How does a small helical protein hold on to a surface that is partly oily and partly charged? The site on the target, GL26068, mixes aromatic and aliphatic side chains, which favor burial, with polar groups that need either a partner or water. The binder is a 75-residue minibinder that meets it with two helices.

Target sequence: MGTVFWICWFFLLSMSKDVRTERNFRFVLDEIIVSSCDPDFIETFEFQISQINNRSYVDSQMVLKRTVDSVGAHATLDFAKENSKKMRLYDVQVDACLFLGDRHRNRLFSMYAKGLKKHSNLSCPFKANFNYTMDKMYVDEEEFPTFVPFGSFRSVVEYLHNDGIGARTVTRGRFIPRT

Starting binder: SELEEAKKIVIAQQLIADEIQGLLIDGVFKLMKAEDEGDEEAEEKIEILEKELEVVNKENKILEKELKKINKALQ

Co-folded model of the target and the binder:
Amino acid sequence: MGTVFWICWFFLLSMSKDVRTERNFRFVLDEIIVSSCDPDFIETFEFQISQINNRSYVDSQMVLKRTVDSVGAHATLDFAKENSKKMRLYDVQVDACLFLGDRHRNRLFSMYAKGLKKHSNLSCPFKANFNYTMDKMYVDEEEFPTFVPFGSFRSVVEYLHNDGIGARTVTRGRFIPRT
Amino acid sequence: SELEEAKKIVIAQQLIADEIQGLLIDGVFKLMKAEDEGDEEAEEKIEILEKELEVVNKENKILEKELKKINKALQ
């Protein structure tokens, strides 16, 4: 569940060009809110952000009450330059298990799926009563394209279970000048 | 089978749409940066790309619904 959140968050920001040029921005995660959880489906779904030495770190835990073969996700991403109108960059529906597979021709999706496998213990099917975690996950600014502008983003992910919303998260963050 | 061939076509269309979406987002970011550097024509170009993003986002939703229907029929 927390990993699908990372999928939506990374689509805007992760042109998977590994250009080794120092970026002129810092990446800041401001907030991750779990605005609803279906208690018949989810036992735990939590995120914490720590700001340490000018870097945002995420800890996350997810425990399900039932094993599921897959979870649908509806994800949106909005981006705005300072004092500008927001722009909807994507509005997608995906299957989390299919996304975790390396079946995408979008290089952003492929590298993001690899990143998820590297930094979490997520695997399908998602098991009941299993402790899915993310431990001090962070993003190195050099993983982003050089041309990301300064601005703010907001992502909403709705995790779908039995034709309803099993959980909903809202994430906000910023790209600010490195000074 | 007819359904298997239809599935292959939808998946190929999804891959193309995914690639186009990534290119459009990159273009928007580059234009936003150009706007910060004083390019007075960037705003109009951003608006054009925004409309194209809306089209691709709608196409992605249509393709995902079609794929779900095909997969259900193949069960």

Every effect described here rests on how a computer model rates the interface of a predicted structure, so neither structures nor outcomes are measured. Each candidate carries replacements in the binder and is compared with the parent, the best design up to that point.

The first candidate is Phe29→Arg + Lys68→Ala. Phe29, on the first helix, nestles among target Phe79, Leu89, Phe147, Val148 and Pro149, while Lys68, on the second, only grazes target Gln93. The pair ranks far worse, and no reliable pose emerges. A charge in that nonpolar pocket is the likely cause, although the two replacements are not separated.

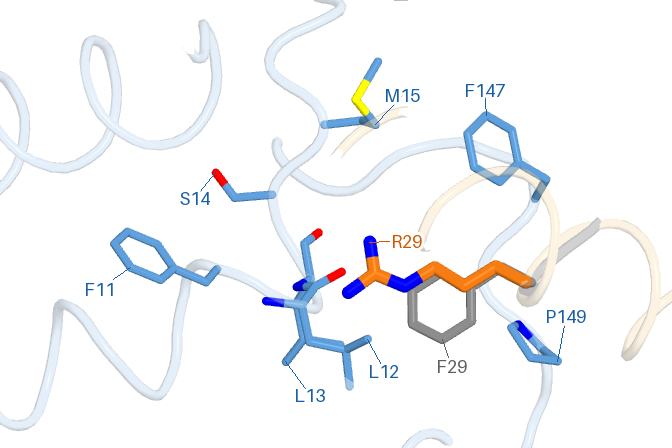
Phe29→Arg, laid onto the parent's pose near target Phe147 and Pro149, with the old side chain gray, the new one orange and target residues blue. Only one of the repeated predictions is pictured each time, with dashes for its possible hydrogen bonds; the text goes by what most predictions agree on, which may be fewer bonds.

Asp36→Gly removes a first-helix side chain that forms a salt bridge with target Lys81. It underperforms in silico. Glycine keeps no steady contact, and its flexibility may also loosen the helix.

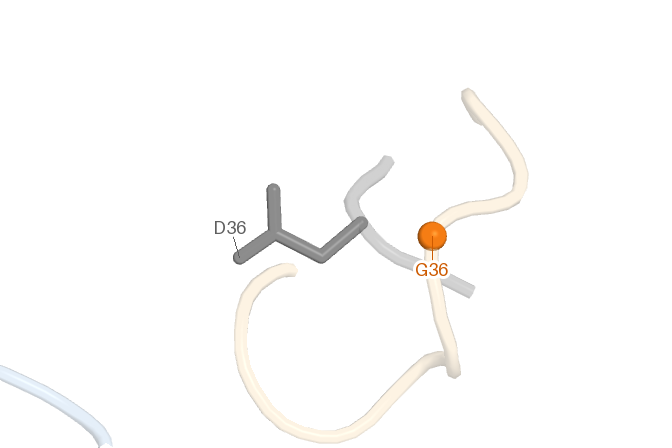
Asp36→Gly, with the parent laid onto the new pose and no target residue near enough to draw.

In Gln21→Asn + Phe29→Tyr, the original glutamine brushes target Tyr90, Val92 and Phe109, and the phenylalanine fills the nonpolar pocket. This candidate ranks worse. Asn21 hydrogen-bonds to the backbone of target Leu89, and Tyr29 keeps the same neighbors, so its added hydroxyl may be poorly accommodated.

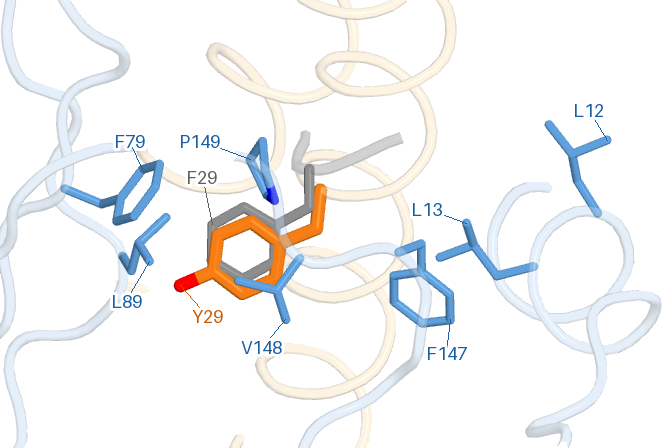
Phe29→Tyr among target Phe79, Leu89, Phe147, Val148 and Pro149.

Next comes Leu15→Ile + Lys33→Tyr, both on the first helix. Leu15 skims target Arg103 and Arg105; Lys33 lies against target Phe147 and hydrogen-bonds to the Thr146 backbone. The combination is predicted to destabilize the complex greatly. Ile15 meets Arg105 and Tyr33 covers Phe147, Val148 and Pro149, but the Thr146 bond, the Asp36 salt bridge and second-helix packing on target Met87 and Leu89 disappear. The new contacts may come at the cost of the overall fit.

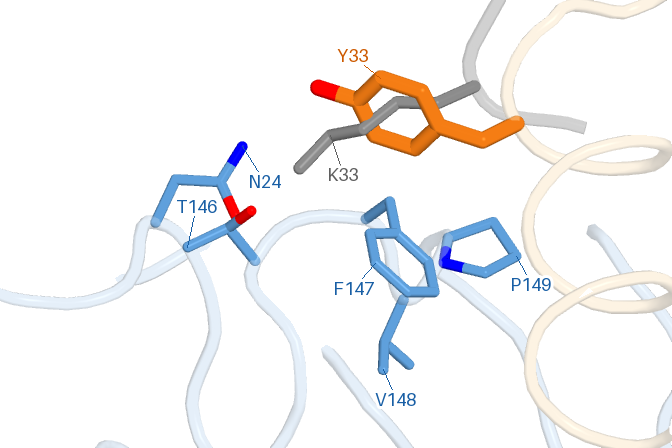
Lys33→Tyr beside target Thr146, Phe147, Val148 and Pro149.

Asp36→Glu lengthens the acid paired with target Lys81. It ranks about the same. Glu36 turns to target Pro149 and the Phe150 backbone, which perhaps compensates for the lost salt bridge.

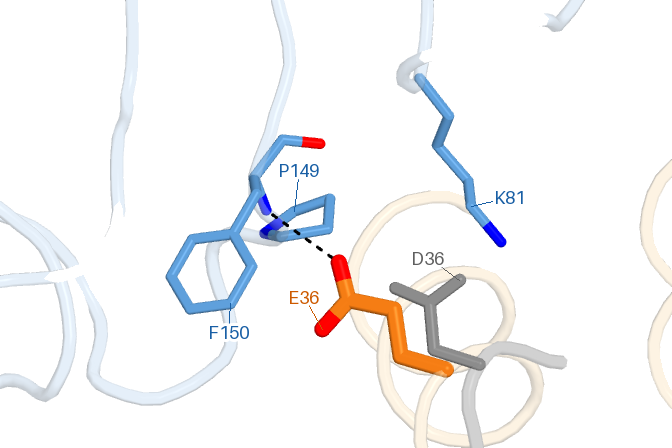
Asp36→Glu with target Lys81, Pro149 and Phe150.

Asp36→Asn instead takes the charge off that same Lys81 partner. In silico, it performs on a par with the parent. Asn36 hydrogen-bonds to the lysine, suggesting that a polar contact suffices here.

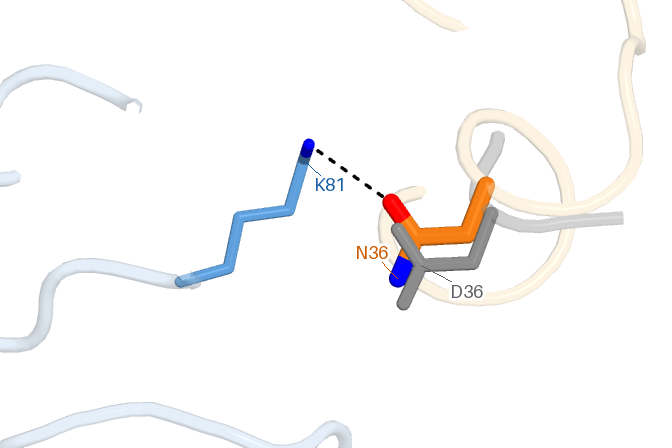
Asp36→Asn beside target Lys81.

Phe29→Tyr now appears alone, adding a hydroxyl to the ring enclosed by target Phe79, Leu89 and the Phe147–Pro149 loop. It is expected to hurt badly. The ring's neighbors are unchanged, so the likely cost is burying a hydroxyl without a partner. Why the penalty is milder alongside Asn21 is uncertain, though that residue's backbone bond might offset it.

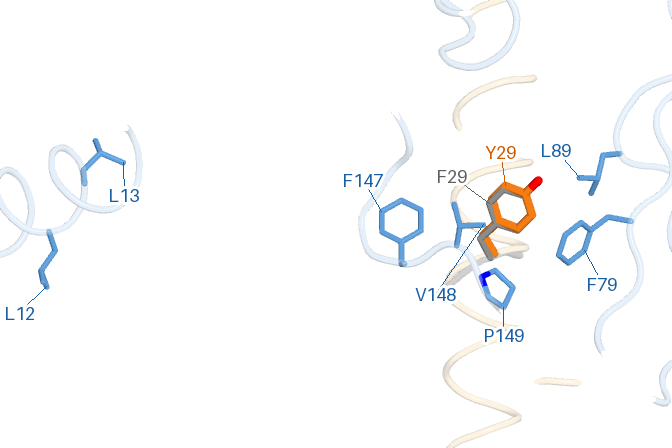
Phe29→Tyr on its own, with target Phe79, Leu89, Phe147, Val148 and Pro149.

Asp18→Asn + Asp26→Glu alters first-helix acids that rest against target Asn106 and Phe147, respectively. The ranking hardly moves. Asn18 bonds through its backbone to Asn106 and touches target Phe109, while Glu26 adds target Pro145. Both positions seem to allow similar polar residues.

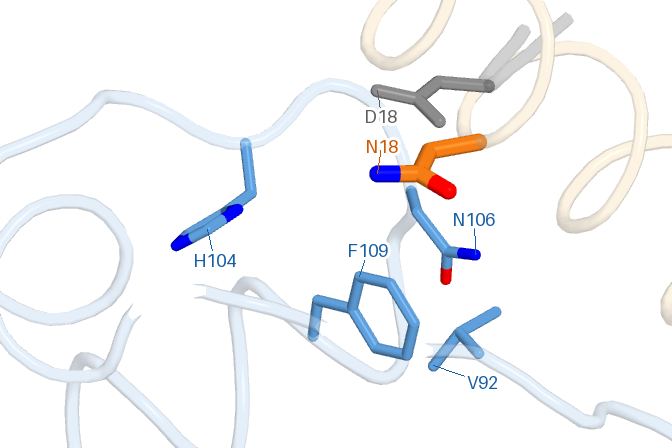
Asp18→Asn with target Val92, His104, Asn106 and Phe109.

Lys30→Tyr changes another first-helix residue lying against target Phe147. This candidate outperforms the parent in silico and takes its place. Tyr30 keeps that contact, and a ring plausibly complements the phenylalanine better than a flexible lysine. Elsewhere, binder Asp26 gains a salt bridge to target Arg107 and binder Glu64 reaches target Val94, while Lys33 loses its Thr146 bond.

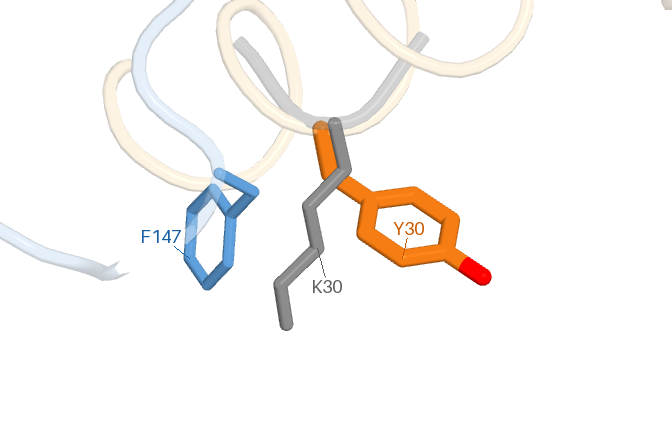
Lys30→Tyr against target Phe147.

Leu15→Ser + Asn57→Ala shrinks two side chains. Leu15 lightly touches target Arg103 and Arg105; Asn57, on the second helix, lies along target Tyr90 and Asp91 and hydrogen-bonds to the latter's backbone. The pair is predicted to stabilize the complex and becomes the parent. Ser15 has no steady contact, Ala57 just brushes Asp91, and binder Asp18 rearranges to touch target Phe109. Lost contacts do not explain a gain, but a smaller residue may let the helix settle against the target strand.

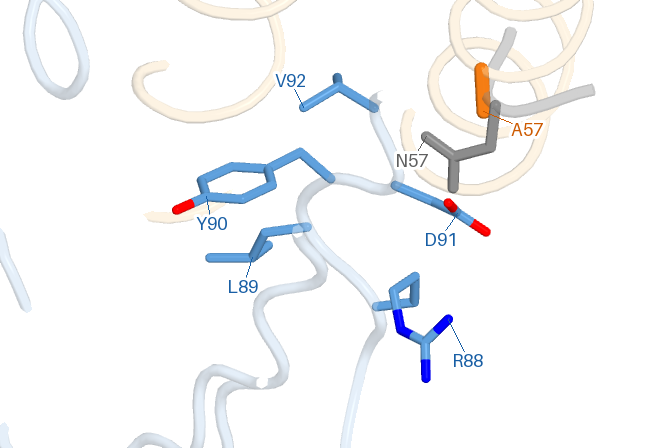
Asn57→Ala facing the target strand from Arg88 to Val92.

In Asp18→Glu + Lys69→Ala, the aspartate starts against target Asn106 and Phe109, and the second-helix lysine has no lasting partner. No appreciable change is predicted. Glu18 hydrogen-bonds to target His104 and the Arg105 and Asn106 backbone, while Ala69 stays clear. Such exposed bonds may merely replace bonds to water.

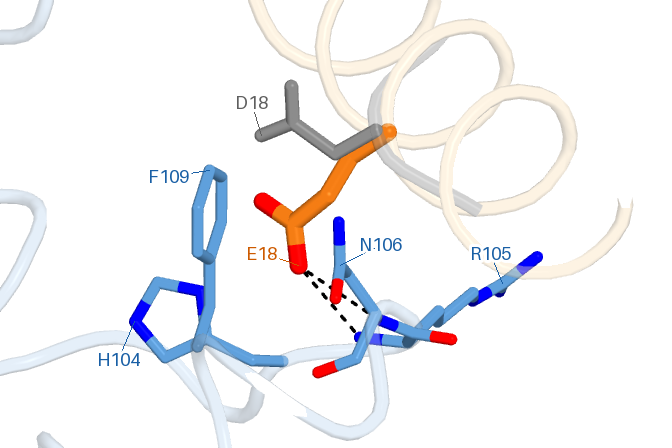
Asp18→Glu with target His104, Arg105, Asn106 and Phe109.

Val10→Thr + Glu50→Asp combines a position off the interface with a second-helix residue that leans on target Met87. It ranks level with the parent. Thr10 remains out of contact and Asp50 still reaches Met87, so the extra length seems unnecessary.

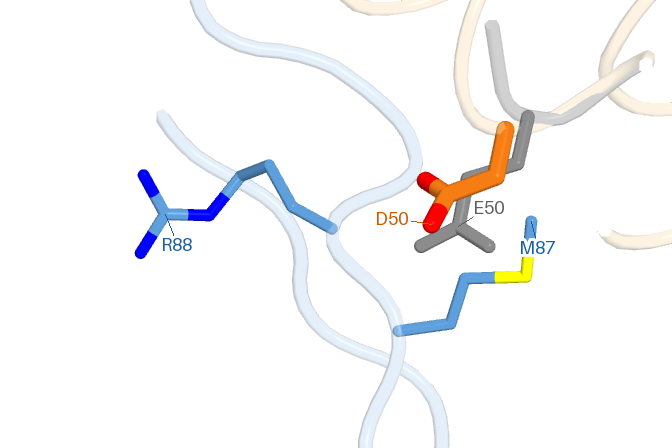
Glu50→Asp near target Met87 and Arg88.

Gln21→Leu + Tyr30→Lys replaces a glutamine that touches target Tyr90 and hydrogen-bonds to target Asn106, along with the ring on target Phe147. The pair is expected neither to help nor to hurt. Leu21 sits against Tyr90 and Phe109, and Lys30 still meets Phe147. The leucine may offset the loss of the ring, or Tyr30 may matter less in this parent.

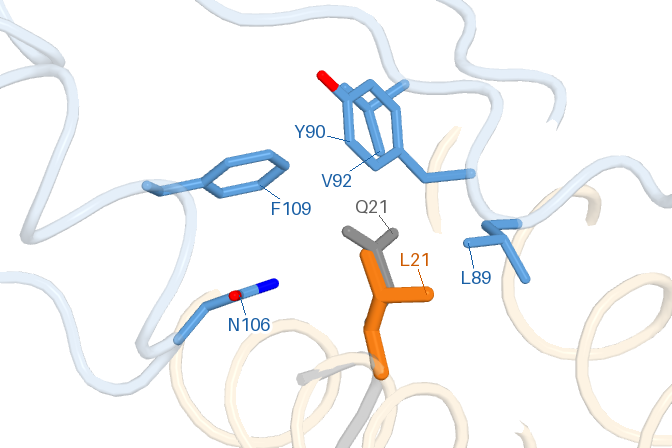
Gln21→Leu with target Leu89, Tyr90, Val92, Asn106 and Phe109.

Asp26→Glu + Met32→Asp involves the acid paired with target Arg107 and a first-helix methionine lodged among target Phe79, Lys81, Met87 and Pro149. The candidate underperforms severely in silico. Glu26 keeps its salt bridge and Asp32 forms one with Lys81, but position 32 leaves Phe79 and Met87. Binder Phe29 also loses Phe79, and binder Glu35 its bridge to Lys81. Since Glu26 was tolerated in an earlier pair, the lost methionine packing is the likelier cause.

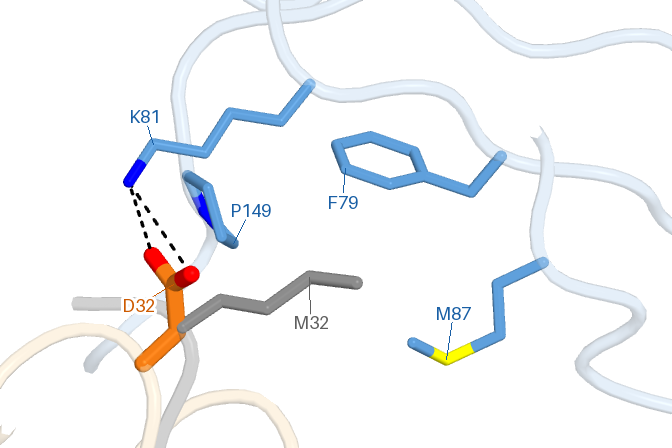
Met32→Asp among target Phe79, Lys81, Met87 and Pro149.

Asp18→Glu by itself extends the residue beside target Asn106 and Phe109. Its rank is essentially unchanged. The hydrogen bonds to the target's His104–Asn106 loop form again, and again seem to bring no net gain.

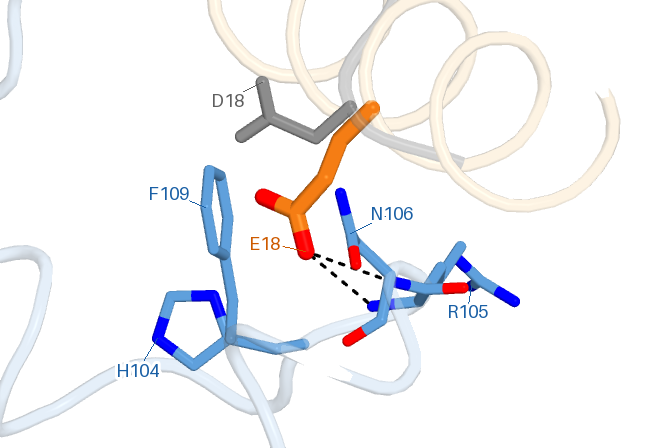
Asp18→Glu on its own, beside target His104, Arg105, Asn106 and Phe109.

In Glu35→Pro + Leu49→Phe, the first-helix glutamate forms a salt bridge with target Lys81, and the second-helix leucine has no steady contact. This is expected to hurt. Phe49 finds target Trp6, but Pro35 has no partner and binder Asp36 also lets go of Lys81. Proline lacks the backbone hydrogen a helix uses, so it may distort this stretch.

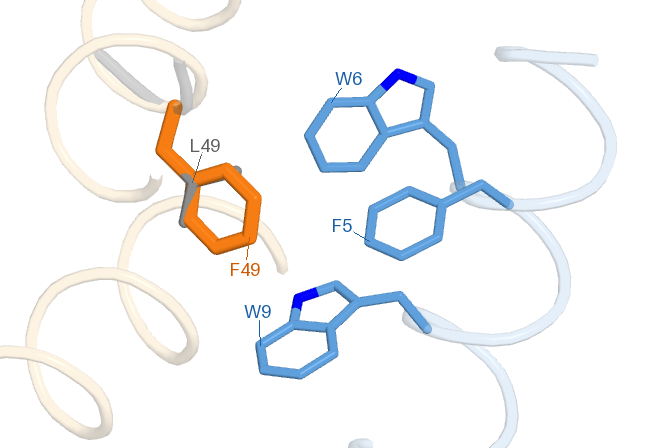
Leu49→Phe near target Phe5, Trp6 and Trp9.

Tyr30→Lys + Ala57→Asn restores the starting residues where tyrosine lies on target Phe147 and alanine skims target Asp91. It ranks worse. Lys30 keeps the Phe147 contact, and Asn57 regains its packing and backbone bond along the target strand. Ser15 is still present, so the parent's advantage probably draws on Tyr30, Ala57 or both.

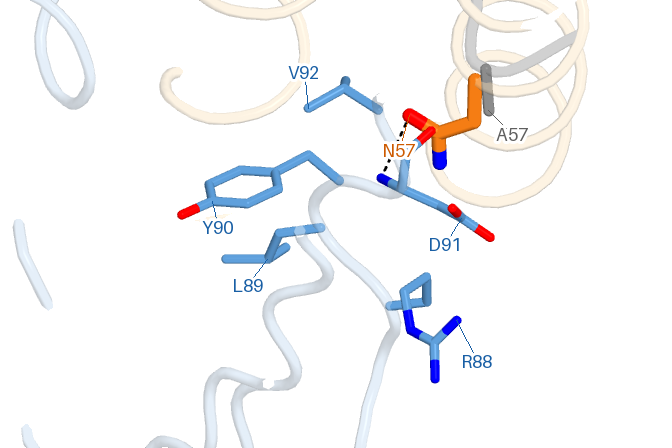
Ala57→Asn facing the target strand from Arg88 to Val92.

The best design overall carries Leu15→Ser + Lys30→Tyr + Asn57→Ala. It ranks better than the starting binder, and its interface is predicted with confidence.

Its sequence: SELEEAKKIVIAQQSIADEIQGLLIDGVFYLMKAEDEGDEEAEEKIEILEKELEVVAKENKILEKELKKINKALQ

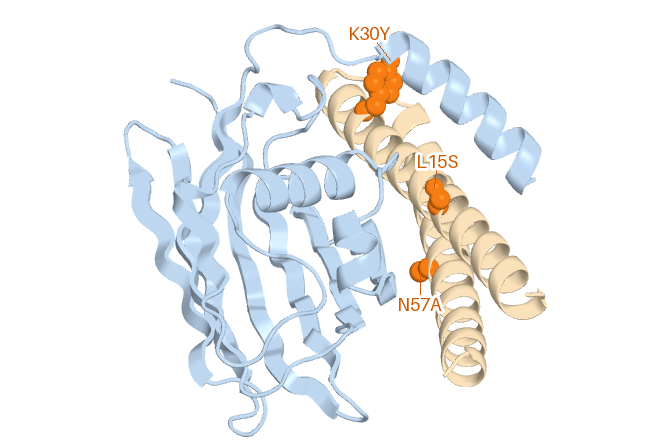
The final complex, with the target pale blue, the binder pale orange and the side chains that differ from the start as orange spheres.

For this target, the predictions favor a nonpolar center. Binder Phe29 and Met32 cover the patch formed by target Phe79, Met87, Leu89 and the Phe147–Pro149 loop, supported by binder Ile25, Val28, Ile46 and Leu53. At the edge, they favor tyrosine at binder position 30 against target Phe147 and, more tentatively, alanine at 57, introduced together with Ser15.

Near target Lys81, they favor keeping binder Glu35 and a polar side chain at 36, where aspartate, glutamate and asparagine all serve. Binder positions 18, 26 and 50 tolerate similar polar residues, and extra hydrogen bonds at 18 bring no predicted benefit. The clearest things to avoid are a hydroxyl at 29 and glycine at 36. Charges at 29 or 32, tyrosine at 33 and proline at 35 also look unfavorable, though each appears only in a pair.